# Swapping antibody residues against a Peniophora DRBM protein

The target is a DRBM domain-containing protein from an unclassified Peniophora, possibly just one domain of it.

Target sequence: MSSQDPVNLLNDILNKRKSSHLLSWEFQQEGPGHDPVHIAIAKVSGVAVGQGTSKTRKDAKQIAATEAIRVLQASS

Starting antibody Fv, with heavy (HC) and light (LC) chains each numbered sequentially: VH: EVQLVESGAEVKKPGSSVKVSCKASGGTLRNYAISWVRQAPGQGLEWMGGIIFMYGTANYAQKFQGRVTITADRSTSTVYMELSGLRSEDTAVYYCARLTWIPDNNEQGLWGRGTLVTVSS VL: QSVLTQPPSASGTPGQRVTISCSGSSSNVWLLFAYWYQQLPGTAPKLLIYRNNKRPSGVPDRFSGSKSGTSASLAISGLRSEDEADYYCATSDSPSRSVVFGGGTKLTVL

Predicted complex (target, then binder):
Amino acid sequence: MSSQDPVNLLNDILNKRKSSHLLSWEFQQEGPGHDPVHIAIAKVSGVAVGQGTSKTRKDAKQIAATEAIRVLQASS
Amino acid sequence: EVQLVESGAEVKKPGSSVKVSCKASGGTLRNYAISWVRQAPGQGLEWMGGIIFMYGTANYAQKFQGRVTITADRSTSTVYMELSGLRSEDTAVYYCARLTWIPDNNEQGLWGRGTLVTVSS
Amino acid sequence: QSVLTQPPSASGTPGQRVTISCSGSSSNVWLLFAYWYQQLPGTAPKLLIYRNNKRPSGVPDRFSGSKSGTSASLAISGLRSEDEADYYCATSDSPSRSVVFGGGTKLTVL
Repeated sequence: MSSQDPVNLLNDILNKRKSSHLLSWEFQQEGPGHDPVHIAIAKVSGVAVGQGTSKTRKDAKQIAATEAIRVLQASS
Repeated sequence: EVQLVESGAEVKKPGSSVKVSCKASGGTLRNYAISWVRQAPGQGLEWMGGIIFMYGTANYAQKFQGRVTITADRSTSTVYMELSGLRSEDTAVYYCARLTWIPDNNEQGLWGRGTLVTVSS
Repeated sequence: QSVLTQPPSASGTPGQRVTISCSGSSSNVWLLFAYWYQQLPGTAPKLLIYRNNKRPSGVPDRFSGSKSGTSASLAISGLRSEDEADYYCATSDSPSRSVVFGGGTKLTVL
């Protein structure tokens, strides 16, 4: 059984809704260059639905995807 | 220009409920979260909750959990806030604003003019 | 739950530079994106600064924002009598799915 990557799960949810083309990502970096903080924001139809902050862009993206799933699944 | 138009002032008795509306004029709510923020006389701003208009996903401040309900009507481009179990300390101006708990690069700061709700016996 | 602390008041004379601080009150508060609002007497709040240091169109450049660690600062240079207002910082707290306002600072222009 493979682990469920939140980014893959988000894409799967959107694919089932025929909405994967509406997903976009915003990335930013804050803090000193030797110890940056990475910020990822998931947007669906231009609406921010998830934000993640972490030491790495990959982890920030996974956190943002997890929040986006919560927002999308709450709407049914 | 885009405006957030709130419903008119209300006078309510303790124990009742109030429902305030917020409608976009000259624009859309589709791509926005709408928050409700109140301000009691002489006091600061207090976030009550908000809703992601397109998805209907609402979050509430812990203080108001169980008393506040925020809903969206896509057909009329309107957001509603209902506060139940009113007390005198709920007397305040209630603002709607394009304001989100999920920050992004979009400028956010459009506010309605506010709706005074007075709770008196 | 996050708490943002502002001084309850500040003052200055015309032409001076004034700063208003906004800080998290606990180690769990992460002030990632600070927002600043001006509220003139009897009016709705107006956005001055978003995303720590960005100005919306129509806001004069004598208003500036900055952030360091868990603290944010609003600076008003060339202070004018019309700047007399209440100023609120705010942040979006995604983990708690909430927005938090500071307690506000009443700015008096002498």

All structures and binding outcomes here are computed predictions, not assay measurements.

1. LC R51P/S94Y/R97E scores far below the starting design, our first running best. Originally, LC R51 forms a salt bridge with target E26, LC S94 hydrogen-bonds to target Q51, and LC R97 pairs with target E67. Proline cannot keep the first link, and glutamate would face a like charge at the last. The mutant has no reliable pose, though, and blame cannot be pinned on one swap.

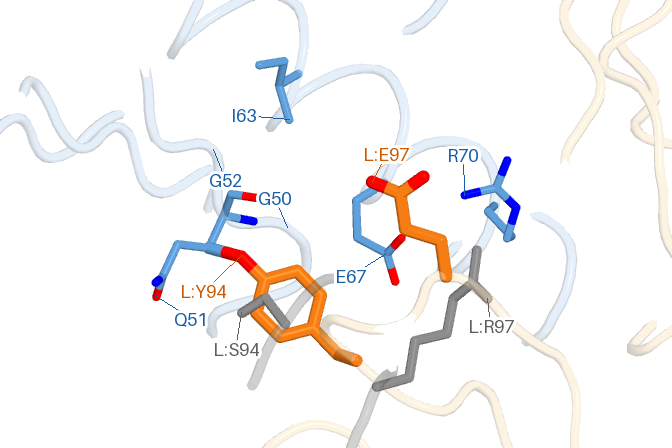
LC S94Y and R97E near target Q51, E67 and R70, with old side chains in gray, new ones in orange and target residues in blue. Each close-up shows one of several predicted models, with close polar atoms joined by dashes; the description keeps to bonds found in a majority of the models.

2. With HC R30L/I52D/N105Y, the modelled interaction gets much weaker, and no convincing complex forms. HC R30 has no steady contact to lose, but HC I52 rests on target V71 and HC N105 makes a backbone hydrogen bond to target E26. A charged aspartate against valine is a plausible culprit, though it is not tested alone.

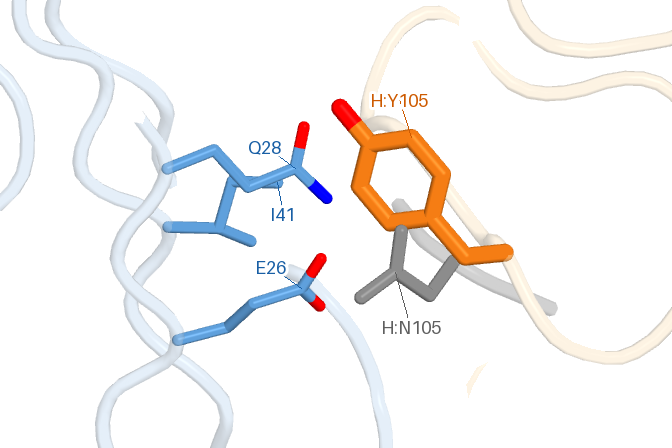
HC N105Y laid onto the earlier pose, beside target E26, Q28 and I41.

3. HC N31M/I52W/Y55I ranks far worse, again without a settled pose. HC N31 only grazes the target, whereas HC I52 and Y55 in CDR-H2 cover a hydrophobic patch formed by target V49, V71 and L72. Both replacements there are hydrophobic too, so shape may be the trouble: tryptophan adds bulk and isoleucine gives up the ring's reach.

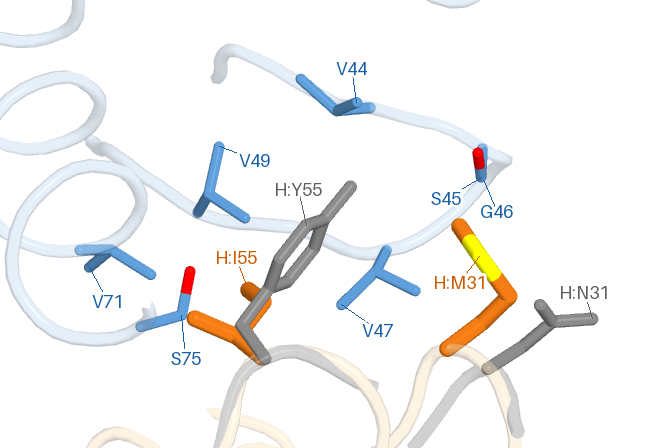
HC Y55I and N31M laid onto the earlier pose, near target S45, V47, V49 and V71.

4. LC R97M scores level with the running best and is not kept. This CDR-L3 arginine pairs with target E67 but also sits near the positive target R70. Methionine simply lies against E67, so losing the attraction may be offset by losing the repulsion.

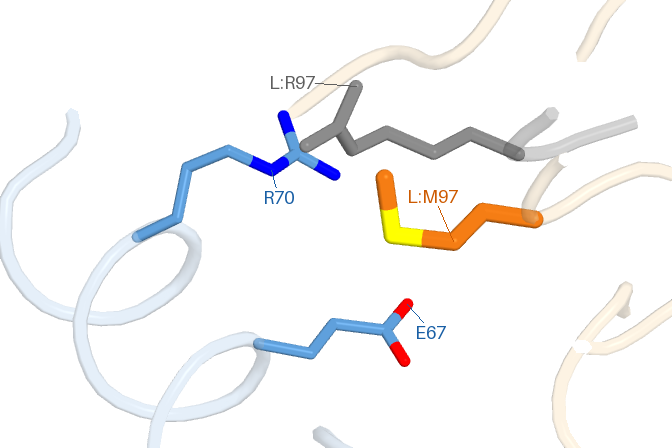
LC R97M beside target E67 and R70.

5. The predicted effect of HC N31R/M54W/T57K is strongly negative. HC N31 and M54 start at the fringe, brushing target S45, while HC T57 hydrogen-bonds to the backbone of target V71 and touches V71 and A74. Lysine would bring a charge to that nonpolar stretch of helix, but with three swaps and no trustworthy pose, the cause stays open.

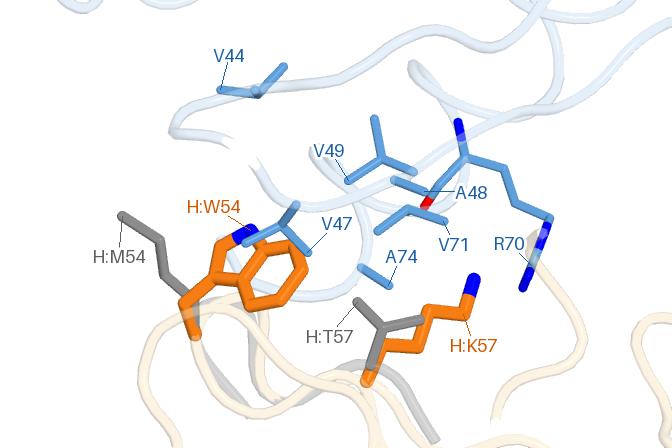
HC T57K and M54W laid onto the earlier pose, near target V47, R70, V71 and A74.

6. HC I102G ranks worse than the running best. In CDR-H3, the isoleucine lies along a target strand at A48, V49 and G50, while glycine scarcely reaches A48. The pose shifts, HC P103 leaves target Q51, and new contacts from LC L32 and F33 fail to compensate. A hydrophobic side chain here appears to help seat the loop.

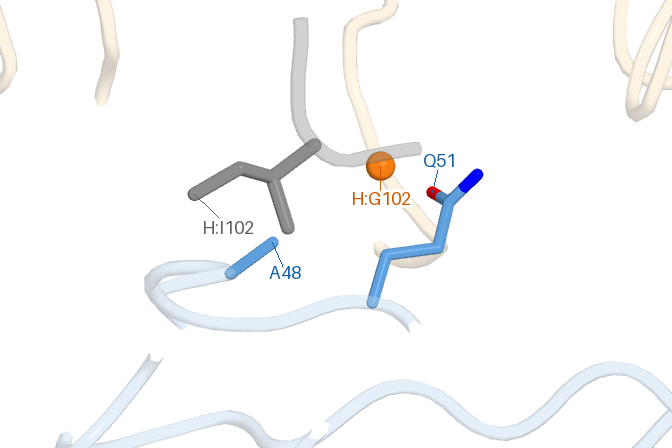
HC I102G near target A48 and Q51, with the old binder laid onto the new pose.

7. HC I52Y/Y55V/D104E scores far below the running best and cannot be placed with confidence. As in mutant 3, HC 52 grows into an aromatic beside target V71 while HC 55 loses its ring, so the same shape mismatch may apply. Lengthening HC D104, which lies against target I41, K43 and A48, could also contribute.

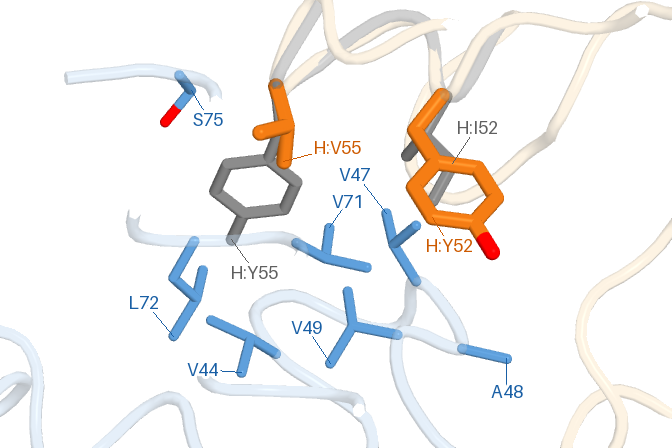
HC Y55V and I52Y laid onto the earlier pose, facing target V49, V71 and L72.

8. HC R30K leaves the modelled interaction essentially unchanged, and the running best stays. Neither side chain holds a steady target contact from this CDR-H1 position. Elsewhere, HC D104 loses target K43 and LC W30 loses target T53, which suggests those contacts matter little.

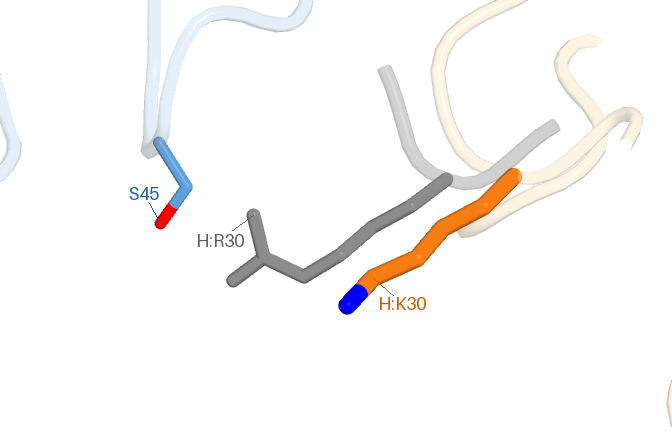
HC R30K near target S45.

9. LC F33L ranks about the same and is set aside. The CDR-L1 phenylalanine touches target I39, and leucine adds target E30 and T53 in a shifted pose. LC R51 gains a salt bridge to target E30, but HC I102 slips off target V49 and G50. The gains and losses seem to cancel.

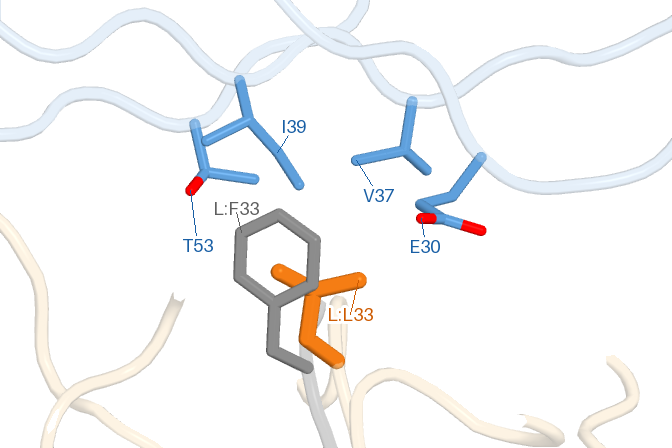
LC F33L among target E30, V37, I39 and T53, with the old binder laid onto the new pose.

10. For LC F33S, the predicted effect is neutral, so phenylalanine remains. Serine gives up the contact with target I39 and makes no lasting one of its own. Since a ring, a branched chain and a small polar group all fare alike, this position probably carries little of the interface.

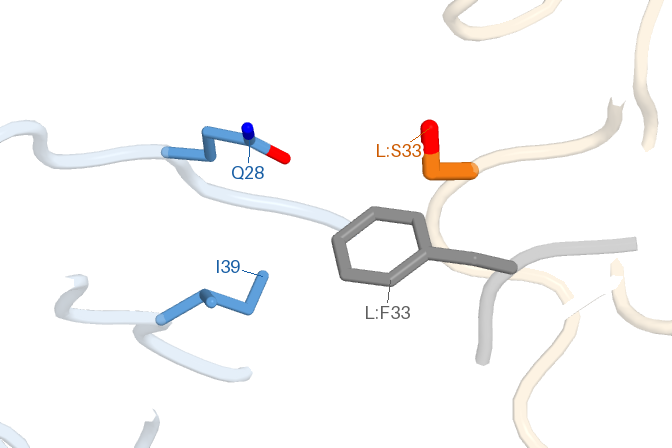
LC F33S near target Q28 and I39.

11. HC Y55R/P103L/D104S makes the modelled interaction far weaker, leaving no dependable pose. Arginine would put a charge where tyrosine covers target V49, V71 and L72. The other swaps remove a loop-stiffening proline at target Q51 and shrink its neighbour at target I41, so any of the three could be responsible.

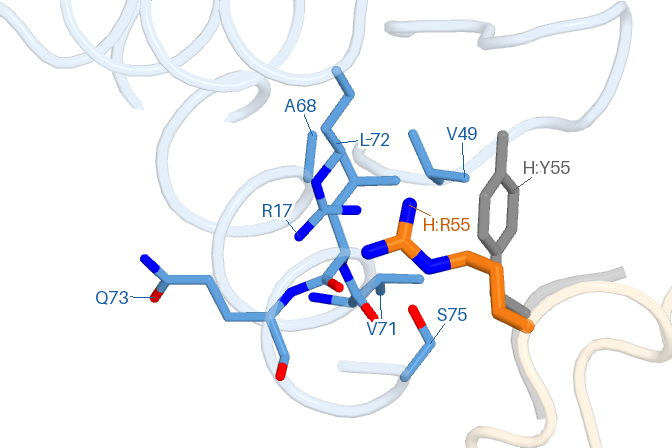
HC Y55R laid onto the earlier pose, near target R17, V49, V71 and L72.

12. LC R51I ranks far worse. The CDR-L2 arginine makes a salt bridge with target E26 and a hydrogen bond with target Q28, and isoleucine can supply neither. This swap alone is enough to lose a confident pose, pointing to the arginine as an anchor on this polar strand. Its loss could also account for mutant 1.

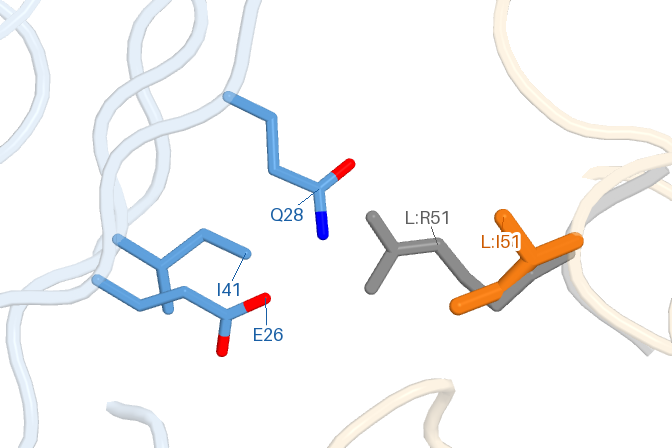
LC R51I laid onto the earlier pose, beside target E26, Q28 and I41.

13. HC I52L/T57Y with LC S94H scores above the starting design and becomes the running best. HC L52 keeps target V71 and reaches V49. HC Y57 trades threonine's backbone hydrogen bond for a ring lying along target R70, V71 and A74. LC H94 rests against target Q51 and T53, hydrogen-bonding to the latter. Broader coverage may explain the gain, but no swap can claim it alone. LC R51 loses its bond to target Q28, hinting that E26 is its more important partner.

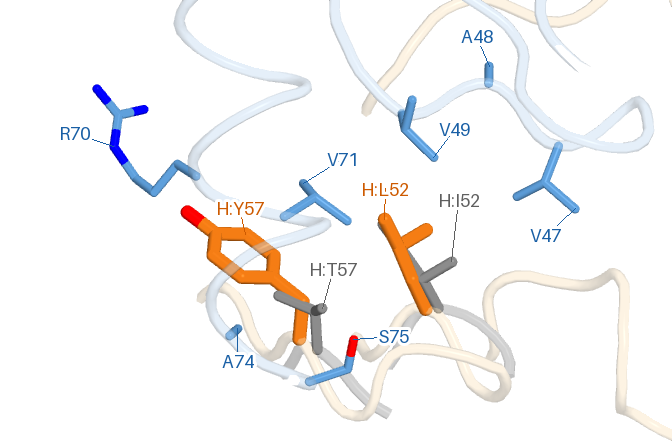
HC T57Y and I52L against target V49, R70, V71 and A74.

14. Adding HC Y55F makes the modelled interaction stronger, and the swap is carried forward. Phenylalanine keeps tyrosine's contacts with target V49, V71 and L72 and extends to V44 and V47, while HC M54 settles against target S45. Without a hydroxyl to accommodate, the ring probably fits better among these nonpolar side chains.

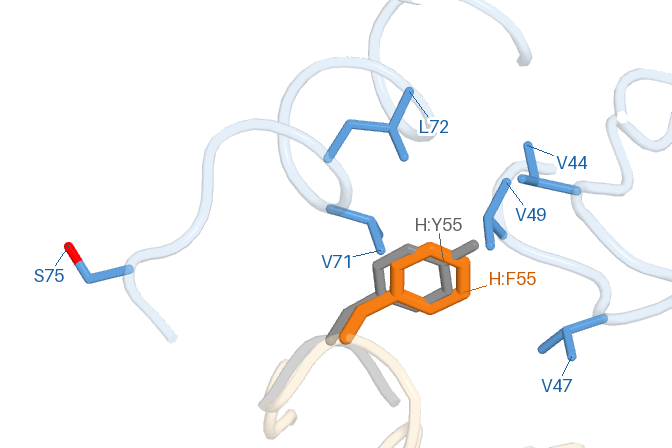
HC Y55F among target V44, V47, V49, V71 and L72.

15. HC I102L, made on that running best, has a positive predicted effect and is kept. Leucine touches the same target A48, V49 and G50 as isoleucine, so its own contacts do not explain the gain. Branching farther from the backbone may seat the loop a little differently, and LC L32 does pick up target Q28 and E30.

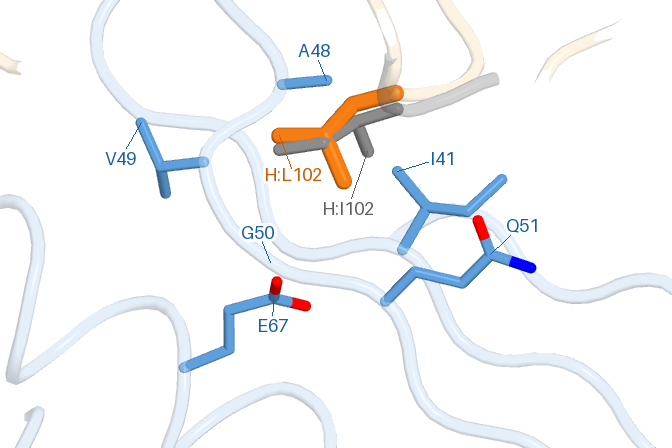
HC I102L beside target A48, V49, G50 and Q51.

The best design overall is mutant 15, which carries HC I52L/Y55F/T57Y/I102L and LC S94H. It ranks far better than the start and has a confidently predicted interface.

Final sequence: VH: EVQLVESGAEVKKPGSSVKVSCKASGGTLRNYAISWVRQAPGQGLEWMGGILFMFGYANYAQKFQGRVTITADRSTSTVYMELSGLRSEDTAVYYCARLTWLPDNNEQGLWGRGTLVTVSS VL: QSVLTQPPSASGTPGQRVTISCSGSSSNVWLLFAYWYQQLPGTAPKLLIYRNNKRPSGVPDRFSGSKSGTSASLAISGLRSEDEADYYCATSDHPSRSVVFGGGTKLTVL

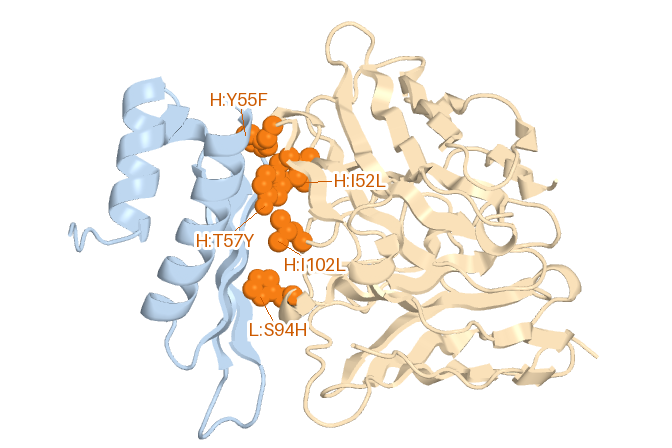
The final complex, with the target in pale blue, the binder in pale orange and the side chains changed from the start as orange spheres.

So what does this target want? The predictions favor well-fitted hydrophobic side chains where its strands meet its helix. That means phenylalanine at HC 55 against target V44, V49, V71 and L72, and leucine at HC 102 along target A48 to G50. Leucine at HC 52, tyrosine at HC 57 and histidine at LC 94 are favored as a set.

On the polar side, the predictions favor keeping arginine at LC 51 opposite target E26. The final model also pairs LC K67 with target E30, though that position is untested. The salt bridge from LC R97 to target E67 appears dispensable, and LC 33 and HC 30 tolerate the swaps tried.

The clearest things to avoid are stripping the side chain from HC 102 and putting a nonpolar residue at LC 51. Charges at HC 52, 55 or 57, aromatics at HC 52 and loss of the ring at HC 55 also look risky, though that evidence comes only from combined swaps.